# Designing an antibody Fv against plasmid stabilization protein

The target is plasmid stabilization protein from unclassified Betaproteobacteria: MPRSAGQKRLEWARAARDAFDASIDFIAREDPFTARLVVERVENALTEIQAHPKIGRPAGARGRRAFSIPNTGHIINYRETKSTIRILRWYRSKQNVPR

The starting Fv, with VH and VL each numbered sequentially: VH: EVQLVESGGGLVKPGGSLKLSCAASGFTGFLDFMSWVRQSPEKRLEWVATILIGIDYTYYPDSVKGRFTISRDNAKNTLYLQMSSLRSDDTAIYYCTRETMSLEPKFYWGQGTILTVSS VL: DIVVTQSPKFMSTSAGDRVSITCKARQDVSSSINWYQQKPGQSPKLLIYRATSRHTGVPDRFTGSGSGTDFTLTISSVQSEDVADYFCQQQSFTYRTFGAGTKLELK

Backbone model:
């Protein structure tokens, strides 16, 4: 598929949508402009994943990958399918991780 | 070039229903806010619905909650406003709007479509 | 929703004059106020976002100021093309509330 190479459609699992919305709502209650910035950074991260589906590190079974979203402290867990990039989870980096 | 074009306005009797459409073209963002904002004959502006596209979470003021539903067809890049239980005070120009998520945000307004609710 | 109160409702002025329009939020909204201009027959256009930031292409004579609850749009030297309705808008992340508007006319 020459026109769609590296530009697969995004899909969000319900849990990922809910976690994203909860995180953004929490930030927005204190600073709506910071919430906008975080959404912008998420969009940039998803754009990179669409262009380079293997950019995230392997994380779990069945081709799941993790991508750290710059300057947010959050990680996208996703999987590449034939036609999509499926966003599976939205979560925070572990605290006190060695190294 | 980016463009928002509303359609579907018309004359409706009180208690009736109508669905507005907004065709979006030329936009590259996929986590923008899209909204419906109406302007009454007295020139009052009122926000009536917002969707965060991509994840499709929706938000409404109390004035229309339960009567209006915002939705989007991702494949067609088209925003909808389904309106029901219409009242005369819903008479307005309905604008489709889009806001980018950036430090220097851009705000886009369509030209509007007119809804008249009268007997 | 956060109510905003805009004043004056009407303003008649001469070209070259300095004019100010005020917007008061019922509670502290930090800098979450936008200003719009609407000319007859047109949709609203953004002038100022985040209380003080001029949108692209907006002339320097338009200045936004304030934070917290009290906000002002100032036109330092009114031009004939500035005849319009002006609206403030409180914008949280998801909610938007507009002021009642100010009609600016030339004498």
């Amino acid at each position: 598929m020459p026109r769609s190479a590296g530009q697969k459609r995004l899909e969000w699992a319900r849990a990922a949508r809910d976690a994203f919305d909860a995180s953004i709502d929490f930030i927005a209650r204190e600073d709506p402009f910071t919430a906008r910035l975080v959404v912008e950074r998420v969009e940039n991260a998803l754009t990179e994943i669409q262009a380079h589906p293997k950019i995230g590190r392997p994380a779990g079974a069945r081709g799941r990958r993790a991508f750290s979203i710059p300057n947010t402290g959050h990680i996208i867990n996703y999987r590449e399918t034939k036609s999509t990039i499926r966003i599976l989870r939205w979560y925070r980096s572990k605290q006190n991780v060695p190294r | 070039e980016v463009q928002l074009v509303e359609s579907g306005g018309g004359l409706v009797k009180p208690g009736g229903s109508l669905k507005l459409s907004c065709a979006a073209s030329g936009f590259t963002g996929f986590l923008d806010f899209m909204s419906w904002v109406r302007q009454s004959p007295e020139k009052r502006l009122e926000w009536v619905a917002t969707i965060l596209i991509g994840i499709d979470y929706t938000y409404y003021p109390d004035s229309v909650k339960g009567r209006f539903t915002i939705s989007r067809d991702n494949a067609k890049n088209t925003l909808y406003l389904q309106m029901s239980s219409l009242r005369s005070d819903d008479t307005a120009i309905y604008y489709c709007t889009r806001e980018t998520m950036s430090l220097e945000p851009k705000f886009y307004w369509g030209q509007g479509t007119i809804l008249t609710v009268s007997s | 929703d956060i109510v905003v109160t805009q004043s004056p409702k009407f303003m008649s002025t001469s070209a070259g004059d300095r004019v100010s329009i005020t917007c008061k939020a019922r509670q502290d909204v930090s800098s979450s106020i936008n200003w719009y201009q609407q000319k007859p027959g047109q949709s609203p256009k953004l002038l100022i976002y985040r209380a003080t930031s001029r949108h692209t292409g907006v002339p320097d004579r338009f200045t936004g100021s304030g934070s917290g609850t009290d906000f002002t749009l100032t036109i330092s030297s009114v031009q004939s093309e500035d005849v319009a309705d002006y609206f403030c808008q409180q914008q949280s992340f998801t909610y938007r509330t507009f002021g009642a508007g100010t009609k600016l006319e030339l004498k």

Every structure and binding effect here is computed, and none is measured.

1. VH Gly54 in CDR-H2 grazes target Trp12, while VL Ser92 in CDR-L3 has no steady contact. Are VH Gly54→Gln and VL Ser92→Tyr together likely to harm binding? Yes, the predicted harm is large, and the starting design remains the parent, the design each round builds on. The variant has no reliable placement on the target. Either larger side chain might crowd its loop, and glycine may allow a backbone shape that glutamine resists, but the two effects cannot be separated.

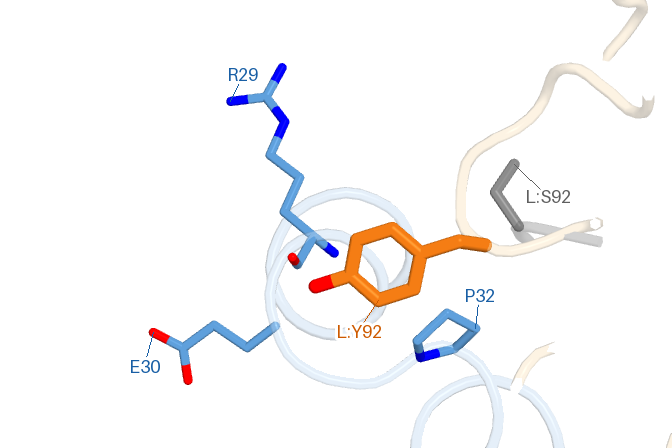
VL Ser92→Tyr is overlaid on the parent's pose near target Arg29, Glu30 and Pro32, with the old side chain gray, the new one orange and the target's residues blue. Dashes in these pictures mark polar contacts in a single prediction; the text follows the consensus of the predictions, so the two can differ.

2. VH Phe33 in CDR-H1 only brushes target Arg36. If the parent acquires VH Phe33→Tyr, which way does binding move? Sharply downward, by prediction, so the parent stays. No dependable bound arrangement emerges. Tyrosine adds just a hydroxyl, which may have no room or no polar partner here, although the faint original contact does not explain so large a loss.

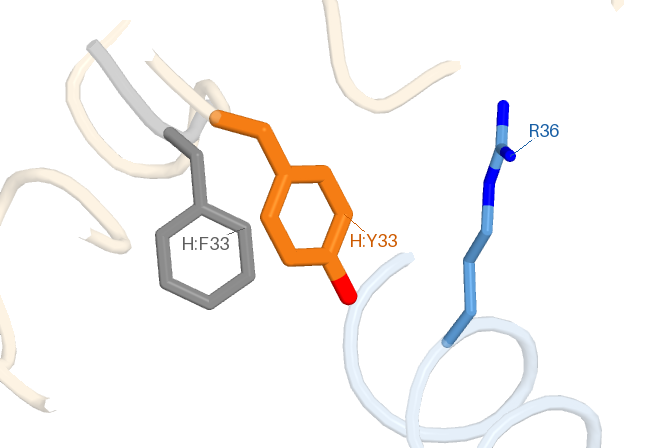
VH Phe33→Tyr is shown beside target Arg36.

3. VH Ser102 in CDR-H3 lightly touches target Glu40, and VL Arg96 in CDR-L3 lies near another positive charge, target Arg36. Would you call VH Ser102→Thr with VL Arg96→His a favourable change? No, it is predicted to be strongly unfavourable, and neither is kept. The complex cannot be modelled with confidence. Easing a repulsion sounds helpful, but the arginine may support the loops, or threonine's extra methyl may fit poorly.

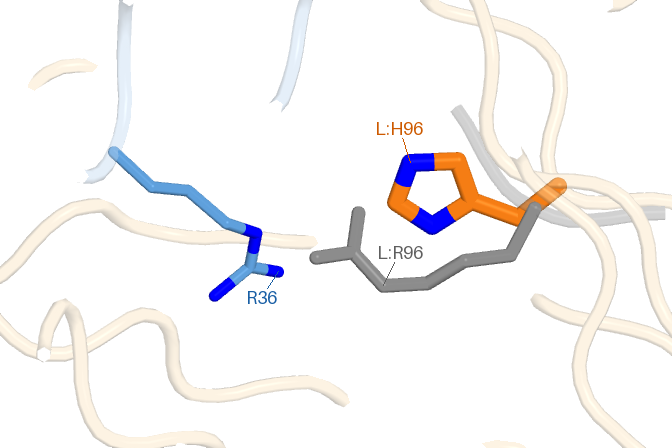
VL Arg96→His is laid onto the parent's pose beside target Arg36.

4. VL Arg50 in CDR-L2 rests against target Phe33. Should VL Arg50→Tyr be avoided? Yes, computed binding drops steeply, and the arginine stays. The tyrosine still meets target Phe33 and adds packing and a hydrogen bond with target Arg36, while VH Phe30 reaches target Arg3. However, VL Phe93 loses its packing against target Arg36, as does VH Tyr57 against target Asp18. The local gain may come at the expense of the wider fit, though these shifts hardly account for the size of the drop.

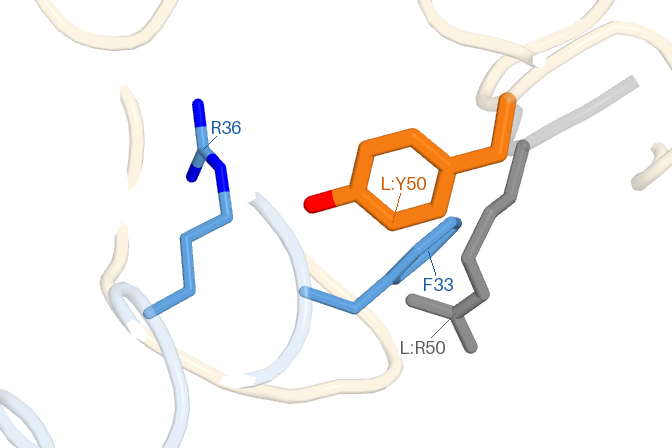
VL Arg50→Tyr is shown with target Phe33 and Arg36.

5. VH Tyr57 in CDR-H2 lies against target Arg17, Asp18 and Asp21, with a hydrogen bond to Asp18. Up, down or flat: where is binding after VH Tyr57→His? Down, in the prediction, so the parent is unchanged. Histidine touches and hydrogen bonds to target Asp21 but leaves the other two residues behind. The smaller ring probably covers less of this helix.

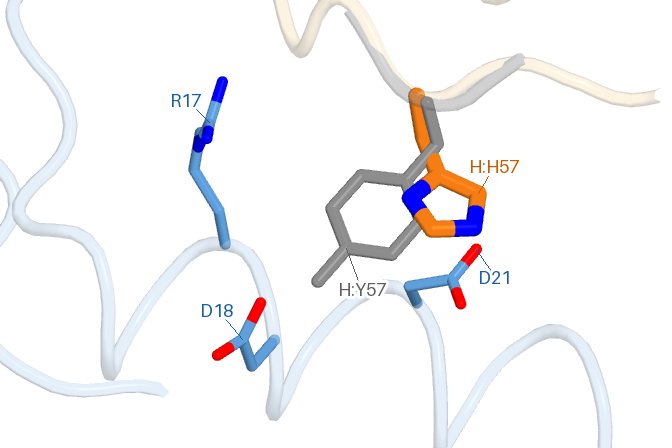
VH Tyr57→His appears with target Arg17, Asp18 and Asp21.

6. VH Phe33 skims target Arg36, while VH Ile55 in CDR-H2 sits against target Trp12, Arg17 and Phe20, with a backbone hydrogen bond to Arg17. Are VH Phe33→Trp and VH Ile55→Val likely to hurt? Yes, a large loss of binding is expected, and both are dropped. No trustworthy pose results. Tryptophan, like tyrosine earlier, may overfill VH position 33, and valine offers the target's aromatic rings one carbon fewer. Either could be responsible.

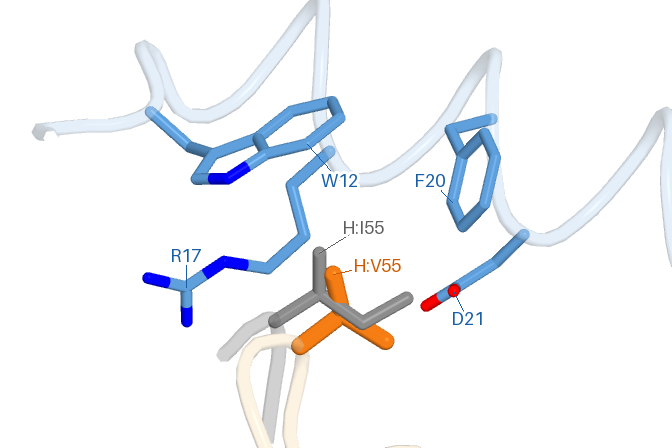
VH Ile55→Val is shown among target Trp12, Arg17, Phe20 and Asp21.

7. VH Ile55 covers target Trp12, Arg17 and Phe20, and VL Phe93 in CDR-L3 nestles among target Ile24, Ala28, Ala35 and Arg36. Suppose the parent takes on VH Ile55→Ser and VL Phe93→Leu: where does binding go? Far downward, as modelled, and the parent stands. The variant's position on the target is uncertain. Both replacements remove nonpolar surface, plausibly weakening two separate patches at once.

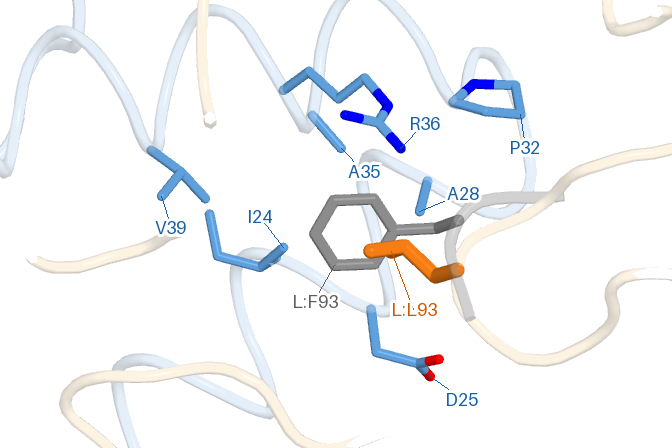
VL Phe93→Leu is overlaid on the parent's pose near target Ile24, Ala28, Ala35 and Arg36.

8. VL Ser32 in CDR-L1 only just reaches target Pro32 and Phe33. Could you say whether VL Ser32→Tyr favours binding? Yes, it is predicted to, and this variant becomes the parent. The tyrosine packs against target Phe33 and Arg36, probably filling space that serine leaves empty. Elsewhere, VH Phe30 gains target Gln50, and VH Leu31 gains target Phe20 and Leu46. VH Tyr57 gives up target Arg17 and Asp18, hydrogen bond included, which suggests that the whole Fv settles a little differently.

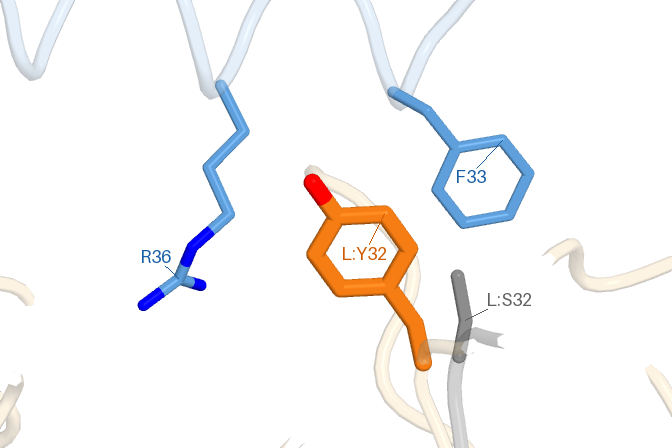
VL Ser32→Tyr is shown with target Phe33 and Arg36, the earlier binder laid onto the variant's pose.

9. VH Ile55 now contacts target Arg17, Phe20 and Asp21. Is VH Ile55→Pro a replacement to avoid? Yes, predicted binding falls heavily, so isoleucine is retained. No convincing complex forms in the model. Proline restricts the backbone and, like valine and serine, is smaller than isoleucine. All three results fit a need for isoleucine's nonpolar reach, though only this round tests the position alone.

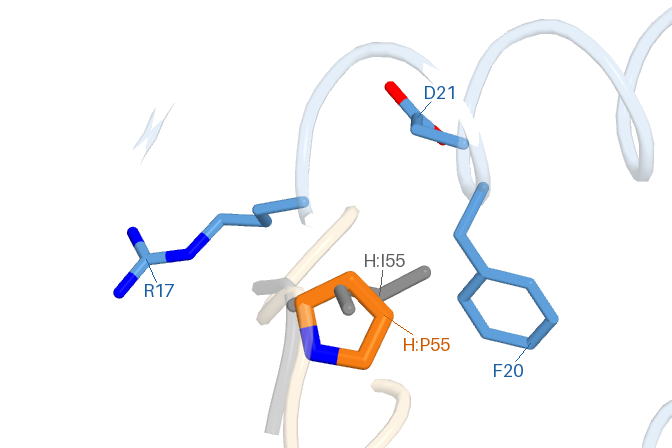
VH Ile55→Pro is laid onto the parent's pose beside target Arg17, Phe20 and Asp21.

10. VH Met101 in CDR-H3 stretches along target Arg36, Val39, Glu40 and Glu43. Is binding up, down or flat after VH Met101→Glu? Down by a wide computed margin, and methionine stays. The binding geometry is unresolved. Although glutamate might pair with target Arg36, it would also put a negative charge beside two target glutamates and a valine, a surface that a flexible, neutral side chain probably suits better.

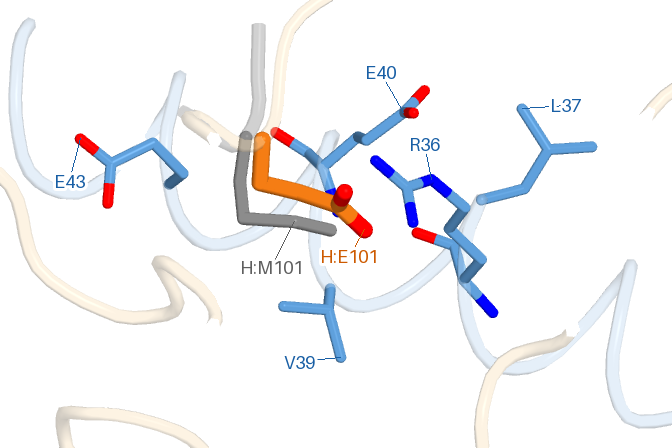
VH Met101→Glu is overlaid on the parent's pose near target Arg36, Val39, Glu40 and Glu43.

11. VH Leu31 in CDR-H1 fits among target Phe20, Val39, Val42, Glu43 and Leu46, with a backbone hydrogen bond to Glu43. VL Gln91 in CDR-L3 grazes target Phe33 and Arg36. Is VH Leu31→Lys plus VL Gln91→Glu likely to be harmful? Yes, severely so in the prediction, and neither goes forward. The Fv cannot be placed reliably. Burying lysine's charge in a largely hydrophobic patch is a plausible cause, but the glutamate may contribute too.

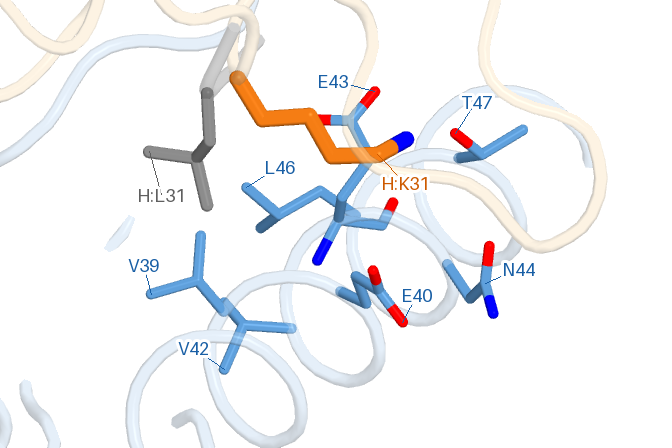
VH Leu31→Lys is laid onto the parent's pose near target Val39, Val42, Glu43 and Leu46.

12. VL Arg96 still lies close to the like charge of target Arg36. If the parent acquires VL Arg96→Asp, which direction does binding take? A steep fall is predicted, and the parent holds. Reversing the charge might seem to invite a salt bridge, yet no credible pose appears. Together with the histidine variant, this hints that the arginine helps organise the antibody's own loops; its target contacts offer no explanation.

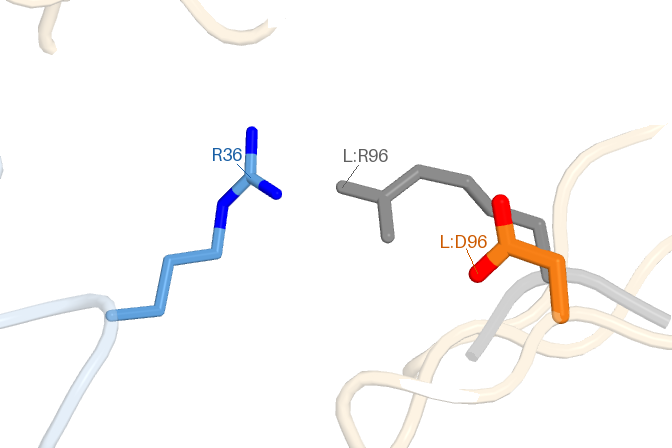
VL Arg96→Asp is overlaid on the parent's pose beside target Arg36.

13. VH Leu103 in CDR-H3 brushes target Glu40, and VL Ser92 now lightly meets target Pro32 and Phe33. Would you judge VH Leu103→Asp with VL Ser92→Asn favourable? Yes, modelled binding improves, and both enter the new parent. VL Asn92 packs against target Pro32 and Phe33, whereas VH Asp103 remains at the fringe of target Glu40. VH Ser102 gains a backbone hydrogen bond to target Arg36, which is no longer close to VL Arg96. Closer packing and better surroundings for that target arginine may explain the gain, but neither replacement can take the credit alone.

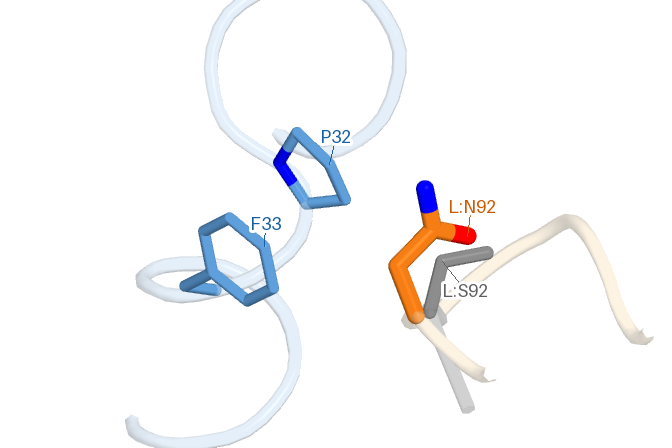
VL Ser92→Asn is shown with target Pro32 and Phe33.

14. VH Met101 spans target Arg36, Val39, Glu40 and Glu43, while VL Phe93 now touches target Ile24, Ala28, Pro32, Ala35, Arg36 and Val39. Should VH Met101→Val with VL Phe93→Leu be avoided? Yes, expected binding drops sharply, and the parent is kept. The valine misses target Arg36. The leucine keeps target Ala35 and Arg36 and forms a backbone-to-backbone hydrogen bond with target Pro32, but loses the remaining packing. VH Ser102 also loses its hydrogen bond. The smaller side chains probably cost more than is recovered elsewhere: VH Phe33 meets target Arg36, VL Ile2 meets target Phe33, VH Gly54 gains a backbone hydrogen bond to target Arg17, and VH Asp32 escapes the like charge of target Glu43.

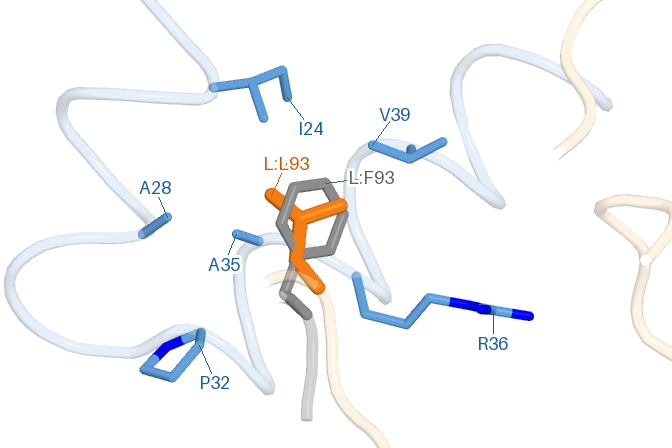
VL Phe93→Leu appears among target Ile24, Ala28, Pro32, Ala35, Arg36 and Val39.

15. VH Tyr57 now leans on target Asp25, and VL Phe93 occupies the same patch between target Ile24 and Val39. Up, down or flat after VH Tyr57→Leu and VL Phe93→Leu? Far down, by computation, so neither is adopted. VH Leu57 contacts target Asp21 and Ile24, and VL Leu93 repeats its reduced packing and backbone bond. VL Ile2 and Val29 gain target Phe33, and VL Tyr32 gains target Arg36, but the VH Ser102 hydrogen bond again disappears. Every variant with VL Leu93 fares much worse, suggesting that the aromatic ring matters, although that replacement always has a companion.

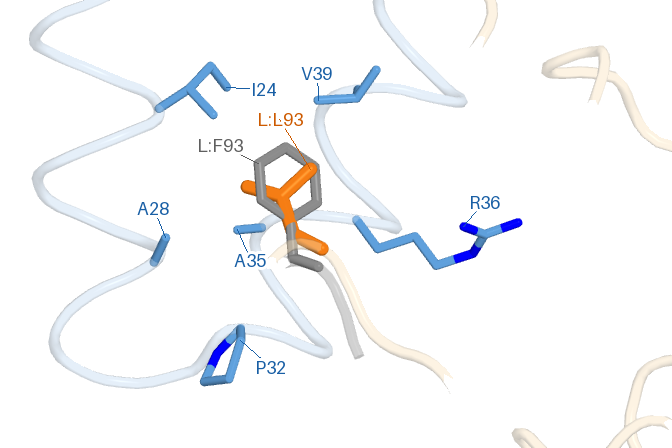
VL Phe93→Leu is drawn for this variant with target Ile24, Ala28, Pro32, Ala35, Arg36 and Val39.

16. VH Ser102 makes a backbone hydrogen bond to target Arg36. Is VH Ser102→Gly likely to harm binding? Yes, weaker binding is predicted, and serine stays. Glycine loses the bond and merely skims target Glu40. Even a backbone contact can depend on the side chain, and here the extra flexibility probably lets the loop drift from its bonding shape.

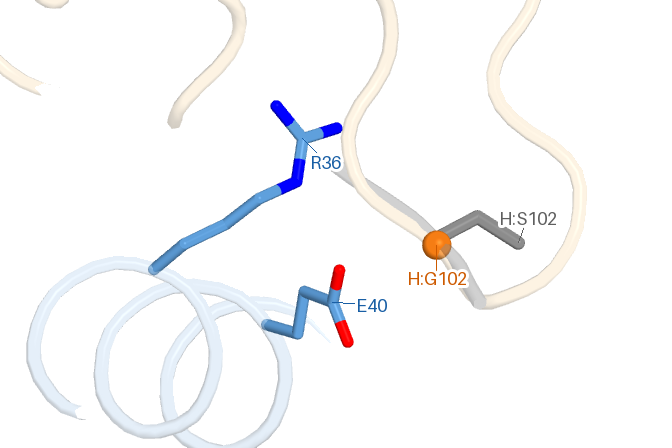
VH Ser102→Gly is shown with target Arg36 and Glu40.

The best design overall is the parent from round 13, carrying VL Ser32→Tyr, VL Ser92→Asn and VH Leu103→Asp. It is predicted to bind better than the starting Fv, with moderate confidence in the modelled interface.

Its sequence is: VH: EVQLVESGGGLVKPGGSLKLSCAASGFTGFLDFMSWVRQSPEKRLEWVATILIGIDYTYYPDSVKGRFTISRDNAKNTLYLQMSSLRSDDTAIYYCTRETMSDEPKFYWGQGTILTVSS VL: DIVVTQSPKFMSTSAGDRVSITCKARQDVSSYINWYQQKPGQSPKLLIYRATSRHTGVPDRFTGSGSGTDFTLTISSVQSEDVADYFCQQQNFTYRTFGAGTKLELK

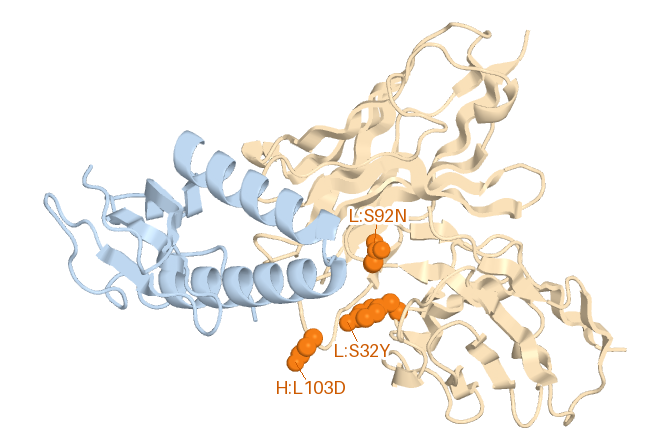
The final complex shows the target in pale blue and the binder in pale orange, with VL Tyr32, VL Asn92 and VH Asp103 as orange spheres.

What, then, does this target want from a binder? The predictions favour substantial nonpolar side chains across its helices: VH Phe30 and Leu31 around target Leu46, VH Ile55 against target Phe20, a long neutral VH Met101 over target Val39, and probably an aromatic ring at VL 93. They prefer tyrosine to serine at VL 32, beside target Phe33, and tyrosine to histidine at VH 57. VL Asn92 and VH Asp103 are favoured as a pair. Target Arg36 is a polar focus, forming a salt bridge with VH Glu99 and a backbone hydrogen bond with VH Ser102, while VL Arg50 pairs with target Glu40 despite lying near target Arg36.

The predictions disfavour charge at the nonpolar contacts, smaller side chains at VH 55, larger rings at VH 33 and glycine at VH 102. They also favour keeping VL Arg50 and Arg96, even where a replacement seems to offer a new hydrogen bond or a better match of charges.